Engineer: How does an antibody grip a helical surface where greasy side chains sit among acids and lysines? The target is a Mucilaginibacter response regulator, possibly just one domain of it.

Target: MIANPLNVLLIDDDFLNNYISTKFIQRYFTNSNITSCLNGKIAIDLLADNKAKQPEFNYDYIFLDLNMPVMNGWEFLDQYTFLKIDPTVKSNLFLLTSSIHKDDVSKASKYPLIKEFITKPLYSEKIMEIFNVAQLSDSN

Starting Fv: VH: QVQLQQSGAELVRPGTSVKISCKASGYTFTAYEMGWVKQRPGHGLEWIGDIDPEDGETNYNEKFKGKATLTADTSSSTAYMQLSSLTSEDSAVYFCATIVGLNAYWGQGTTLTVSS VL: DIQMTQSSSSFSVSLGDRTTITCKASEDIGRIVAWFQQKPGNAPRLLISGGKFLATGVPSRFSGSGSGKDYTLSITSLQTEDVATYYCQQAYGLPETFGGGTKLEIK

The predicted pose of the binder on its target:
Amino acid sequence: MIANPLNVLLIDDDFLNNYISTKFIQRYFTNSNITSCLNGKIAIDLLADNKAKQPEFNYDYIFLDLNMPVMNGWEFLDQYTFLKIDPTVKSNLFLLTSSIHKDDVSKASKYPLIKEFITKPLYSEKIMEIFNVAQLSDSN
Amino acid sequence: QVQLQQSGAELVRPGTSVKISCKASGYTFTAYEMGWVKQRPGHGLEWIGDIDPEDGETNYNEKFKGKATLTADTSSSTAYMQLSSLTSEDSAVYFCATIVGLNAYWGQGTTLTVSS
Amino acid sequence: DIQMTQSSSSFSVSLGDRTTITCKASEDIGRIVAWFQQKPGNAPRLLISGGKFLATGVPSRFSGSGSGKDYTLSITSLQTEDVATYYCQQAYGLPETFGGGTKLEIK
């Protein structure tokens, strides 16, 4: 049986964060397809176009930065919901932030599609936790 | 080019039923929910409900439960709304609508007149 | 149900003027708000989604703003073709609901 590739979308205006996150994910998931977008608008256009052209495709994971130019993470979530990009919530969406504030947690409660806040940077320990991956090395 | 073509105007008696069609073209019908909206003069726009054509799942505004029944035929890319037990309150223009890409697309509207 | 209130049902404006149309939600709806334009005999046309993002083909004289419960649609340099009824809509919760509409007339 051939496993499906892991499809990941990174939405962050910091190219270096996207690059580092890509390298950490690929270290543990060599069969992964990782797409990076530098703001929410690019990501919304991509997702709307993907749905129109490949309606069966979905990202397994979406990592969304809150502070971005053009369309920030909150505005992205508003468009994602209104445009019915993923009405059955097939994708696991996580918020990325430099620090978690109480006001952001309260605001996020109005978006049931958000799985969790993650403090940047996205390190290998968090990646393994999110993807529910058993320890790859035999340490016993 | 996304298009929604609705069936023509209906003039019907109270107590009967009517079925309004909405034929979709220019996009993958099963990938997008189809919504239905009622418009009466002086009452604005009322959301009736929506249907996912892929699995037939529906959401109804409570006001229209028992009044409206939404169905979809994937082989003809056509959504349907049946209105039952018609009264003069059901006289309105009815629209189907969907969101594809970054825009909303509406049918041309179907005028229903319920007259005794 | 989430109520969407447009406090003005109609008003008159002069060509070339700026005007604003307001919409108040009964609860915080996270900018999951759209604005529609409707001319008599026609279906509604999407102008704004996500509170501020223009739909394809909408002139830049239209803009949207707001957050929480309070949202506005602005039209700068009003044109004759902008005479219409304008509706706000929330899609945050079910049932989806529309404001009562604001009819824009030329003085």

Analyst: It has to cover the grease while giving nearby charges partners. Every structure and binding outcome here is a model's prediction, with no assay behind it. HC and LC mark the antibody's heavy and light chains, each numbered sequentially, and unprefixed residues are the target's.

Initially, LC I32, LC A34, LC S49, LC A91 and HC I99 gather around F82, while salt bridges reach E75, K84 and K110.

Engineer: True or false: HC G101→F with LC F53→Y strengthens predicted binding.

Analyst: False; it weakens. In the parent sequence, HC G101 grazes A48 and L83, and LC F53 rests against M71, E75 and Q79. The mutant has no reliable pose, so I can't tell whether the added ring or the hydroxyl is responsible.

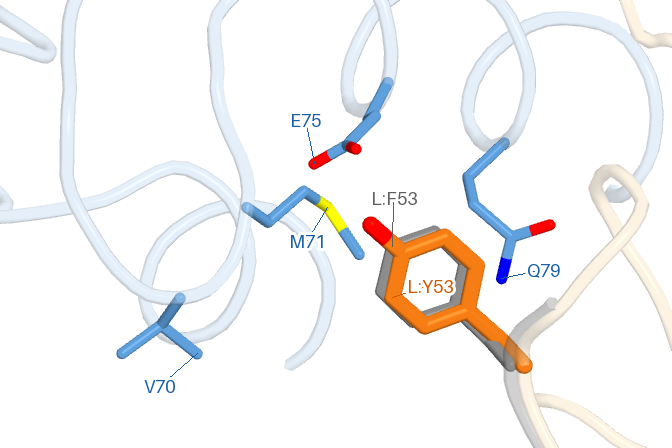
LC F53→Y near target M71, E75 and Q79, with the old side chain gray, the new one orange and target residues blue. In every panel, a dashed line is a polar contact in that particular model; some don't hold up in repeat predictions, and the text doesn't count them.

Engineer: I'm tempted to drop LC G30→I from the panel. Would I miss a better binder?

Analyst: Yes, keep it; predicted binding is far better. This CDR-L1 glycine offers only a backbone hydrogen bond to Y111, whereas isoleucine packs against K110 and Y111. Covering the lysine's hydrocarbon stem and the aromatic ring probably helps. LC R31 also gains a salt bridge to D78, though HC A31 loses its hydrogen bond to K51 and LC Y92 its packing on K110. This becomes the parent sequence.

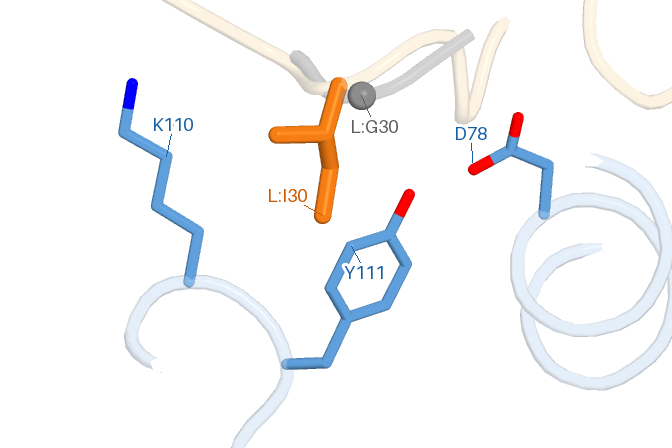
LC G30→I beside target D78, K110 and Y111.

Engineer: What does LC R31→N with LC G50→I do to predicted binding?

Analyst: Decline, and a large one. LC R31 pairs with D78, and the backbone of LC G50, in CDR-L2, hydrogen-bonds to Q79. Removing the charge or adding branched bulk could disrupt these, but the model finds no convincing pose.

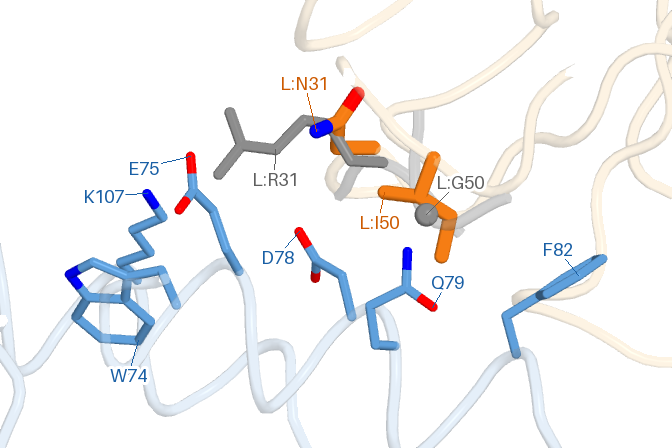
LC R31→N and LC G50→I near target D78, Q79 and F82.

Engineer: True or false: LC G50→R alone improves predicted binding.

Analyst: False; it gets much weaker. No dependable pose emerges, and this time one edit is responsible. I infer that the close backbone approach to Q79 favors a residue with no side chain.

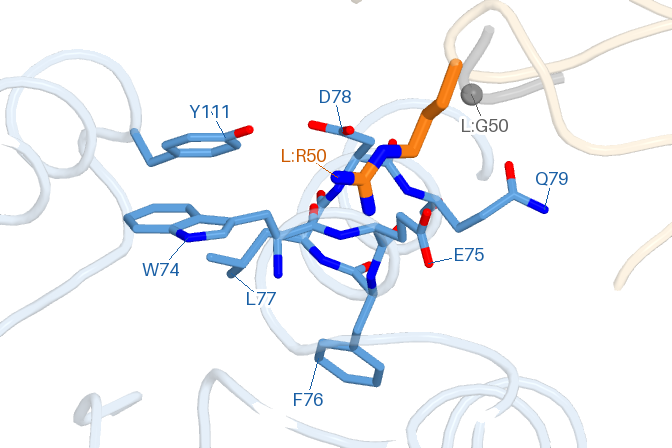
LC G50→R laid onto the parent sequence's pose, near target E75, D78 and Q79.

Engineer: Would skipping HC L102→Y with LC G50→M cost me a better binder?

Analyst: No, drop it; predicted binding falls sharply. HC L102, in CDR-H3, only brushes K41, I44, D45, A48 and L83. The mutant's placement is uncertain. Losing LC G50 again is a plausible cause, but the tyrosine may contribute.

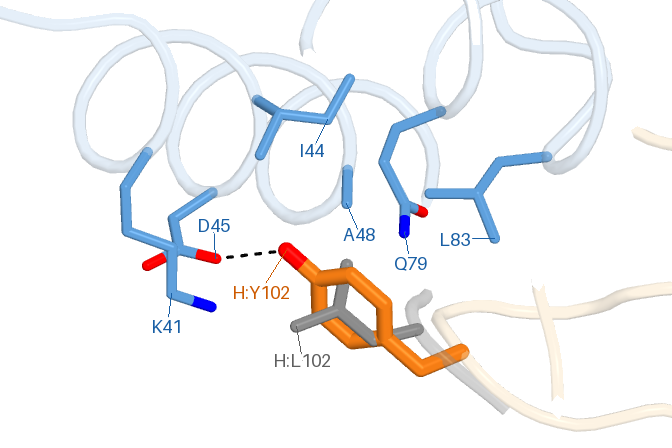
HC L102→Y near target K41, I44, D45, A48 and L83.

Engineer: Give me a verdict on the predicted effect of LC R31→L with LC Y92→Q.

Analyst: Decline, a steep one. Leucine cannot form the D78 salt bridge and scarcely reaches that residue. In CDR-L3, glutamine gives up tyrosine's hydrogen bond to the K110 backbone and finds no stable partner. LC D28 also lets go of K110. New heavy-chain contacts with A48 and K51 apparently don't compensate.

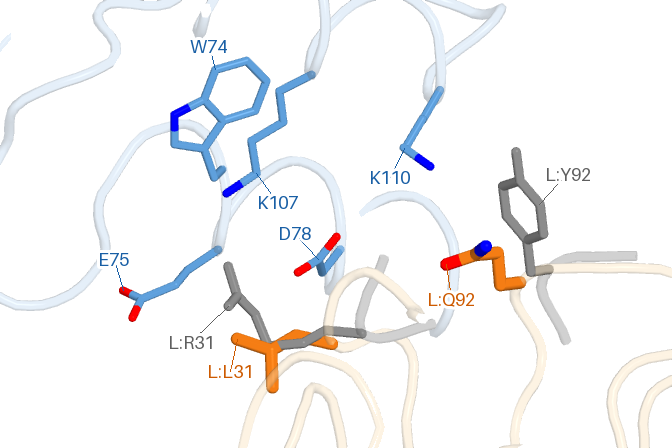
LC R31→L and LC Y92→Q near target D78, K107 and K110.

Engineer: True or false: LC R31→N with LC G50→N tightens predicted binding.

Analyst: False; it weakens. LC N50 goes beyond glycine's backbone bond, hydrogen-bonding to D78 and Q79 and packing against D78 and F82. But LC N31 hardly meets D78, and HC E33 loses a salt bridge to K84. The new contacts may not repay the lost charge pairs.

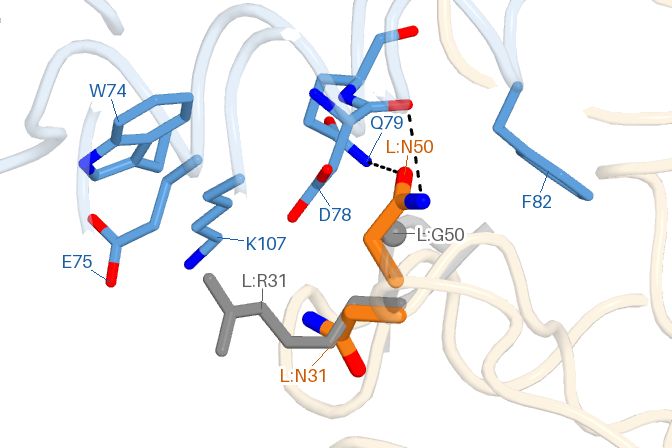
LC R31→N and LC G50→N near target D78, Q79 and F82.

Engineer: If I discard HC G101→Q with LC Y92→W, am I missing an improvement?

Analyst: No; predicted binding is far worse. Glutamine adds packing on A48 and A52, where glycine has little contact. Tryptophan trades the hydrogen bond to the K110 backbone for packing, and LC D28 stops packing there. A disturbed hold on K110 could explain it, though neither edit is isolated.

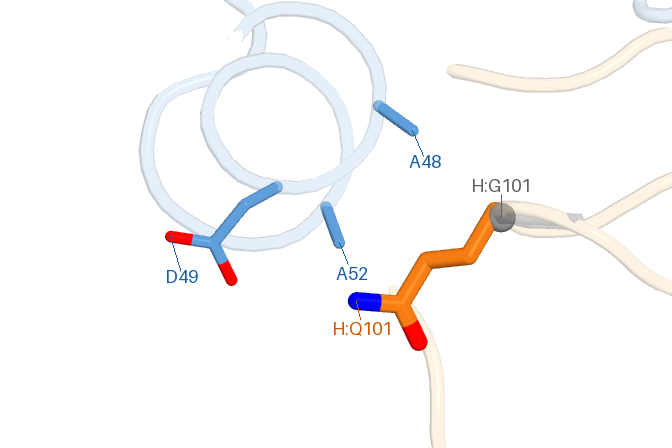
HC G101→Q near target A48, D49 and A52.

Engineer: A verdict on the predicted change from HC A31→S with LC I30→T?

Analyst: None, essentially. In CDR-H1, serine only skims K51 and P55, where alanine packs on P55. Threonine, branched like isoleucine, keeps the K110 and Y111 packing and adds a hydrogen bond to D78. The edits may offset each other or both be neutral. The parent sequence stays.

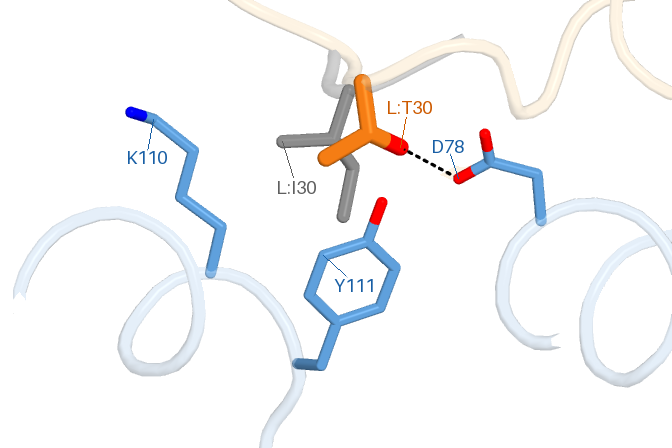
LC I30→T beside target D78, K110 and Y111.

Engineer: True or false: HC A31→L with LC R31→E raises predicted affinity.

Analyst: False; it drops a long way. Leucine keeps the P55 contact and makes a backbone hydrogen bond to K51. Glutamate bridges to K107, which arginine sits uncomfortably near, but now faces D78 acid against acid. That suggests D78 is the more important partner, although HC Y32, LC D28 and LC I32 lose contacts too.

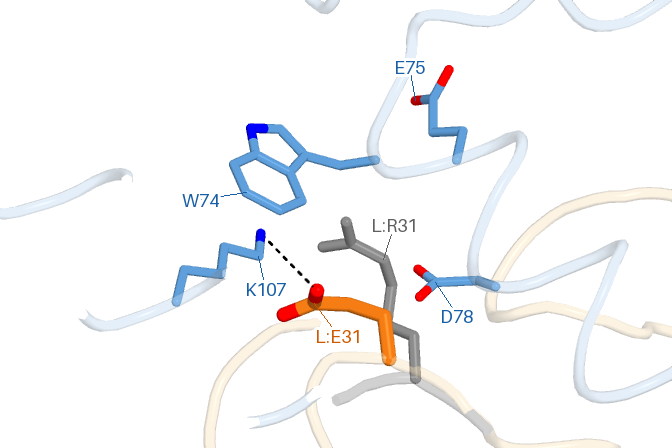
LC R31→E near target E75, D78 and K107.

Engineer: Can I leave out LC G50→N with LC F53→V without missing a better binder?

Analyst: You can; predicted binding declines heavily, with no trustworthy pose. Asparagine at LC 50 allows a pose when paired with LC R31→N, so I suspect valine is too small to replace the ring over M71, E75 and Q79. That remains an inference.

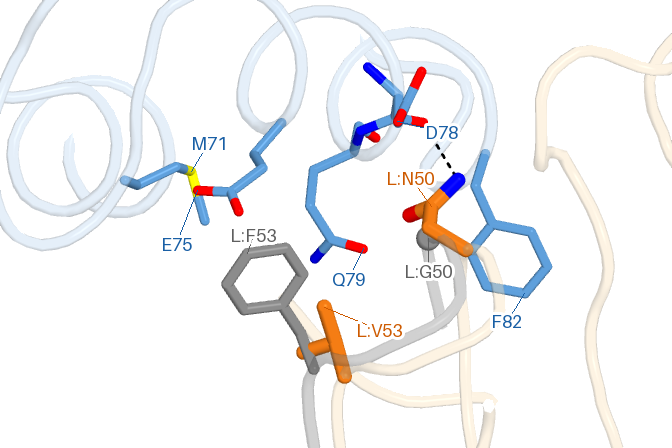
LC G50→N and LC F53→V near target M71, E75, Q79 and F82.

Engineer: Sum up the prediction for LC S49→N with LC Y92→E.

Analyst: Decline, a severe one. The framework residue LC S49 hydrogen-bonds to Q79 while lying against F82, a spot that may be too tight for asparagine. Glutamate removes the tyrosine that bonds to the K110 backbone. Without a credible pose, I can't apportion the loss.

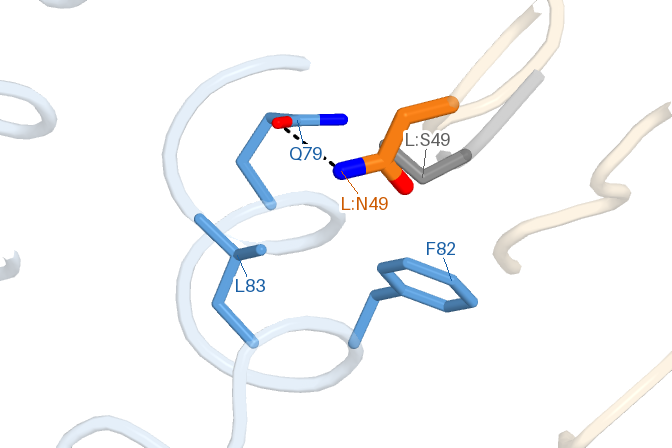
LC S49→N near target Q79, F82 and L83.

Engineer: True or false: HC I99→M with LC K52→L strengthens predicted binding.

Analyst: False; it gets weaker. Methionine in CDR-H3 covers F82 and L83 as isoleucine does. Leucine still touches E75 but cannot form lysine's salt bridge. That lost charge pair is the likelier cause, though methionine's flexibility could also cost something.

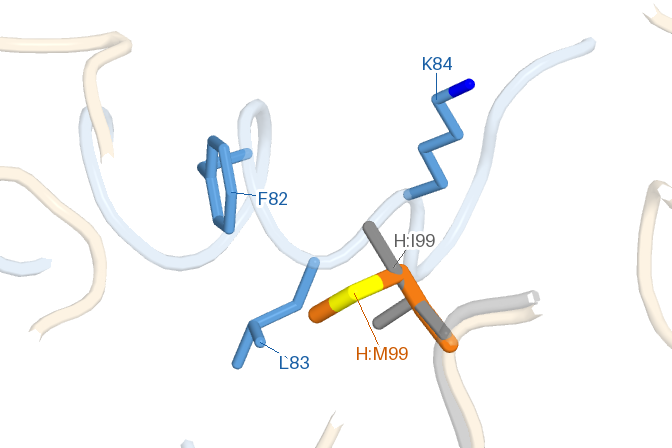
HC I99→M near target F82, L83 and K84.

Engineer: I'm inclined to cut LC I30→T with LC V33→F. Would I lose a better binder?

Analyst: Yes, keep it; it is predicted to bind better. Threonine preserves the packing on K110 and Y111, and phenylalanine, like valine, only grazes F82, so the contacts don't explain the gain. The ring might reshape CDR-L1 from within, but it isn't tried alone. Both edits enter the parent sequence.

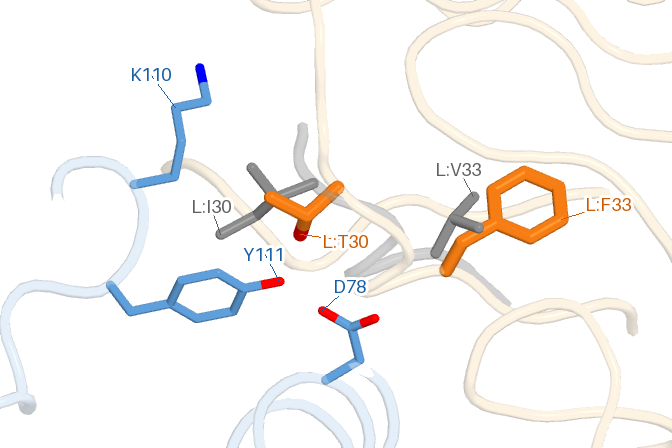
LC I30→T and LC V33→F, with target D78, K110 and Y111.

Engineer: And a verdict on predicted binding with HC L102→D and LC F53→W?

Analyst: Improvement. Tryptophan meets the same M71, E75 and Q79 as phenylalanine, perhaps covering them more fully. Aspartate keeps only a faint touch on L83, withdrawing from the rest of leucine's loose contacts, and HC I99 stops packing on F82. Neither edit can take sole credit, and both carry forward.

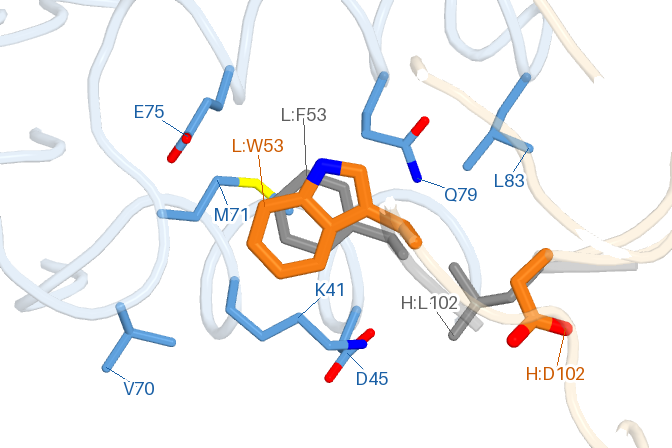
HC L102→D and LC F53→W near target M71, E75, Q79 and L83.

Engineer: Which design comes out best overall?

Analyst: That mutant, which differs from the start by HC L102→D, LC G30→T, LC V33→F and LC F53→W. Its interface is confidently modelled, and its predicted binding is far better than the starting design's.

Best design: VH: QVQLQQSGAELVRPGTSVKISCKASGYTFTAYEMGWVKQRPGHGLEWIGDIDPEDGETNYNEKFKGKATLTADTSSSTAYMQLSSLTSEDSAVYFCATIVGDNAYWGQGTTLTVSS VL: DIQMTQSSSSFSVSLGDRTTITCKASEDITRIFAWFQQKPGNAPRLLISGGKWLATGVPSRFSGSGSGKDYTLSITSLQTEDVATYYCQQAYGLPETFGGGTKLEIK

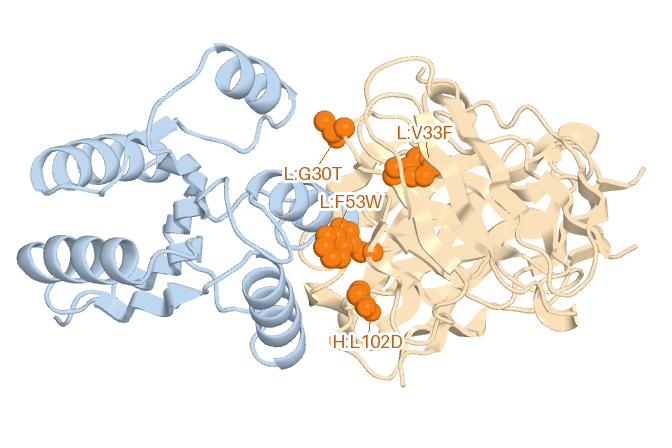
The final complex, with the target pale blue, the binder pale orange and side chains that differ from the start as orange spheres.

Engineer: So what does this target want from a binder?

Analyst: The predictions favor surrounding F82 with compact residues, namely LC I32, LC A34, LC S49 and LC A91, with HC I99 against neighboring L83. They favor glycine at LC 50, its backbone bonded to Q79, and a large aromatic at LC 53 across M71, E75 and Q79. At LC 30, a branched side chain, isoleucine or threonine, suits K110 and Y111.

Around that core, they favor matched charges: LC R31 with D78, LC K52 with E75, LC D28 with K110 and LC E96 with K84. LC Y92 supports the hold on K110, while CDR-H1 rests against K51 and P55.

They disfavor side chains at LC 50, an acid facing D78, and giving up LC R31, LC K52 or LC Y92. Of these warnings, only the one at LC 50 has a single edit behind it; the others rest on paired edits and are less certain.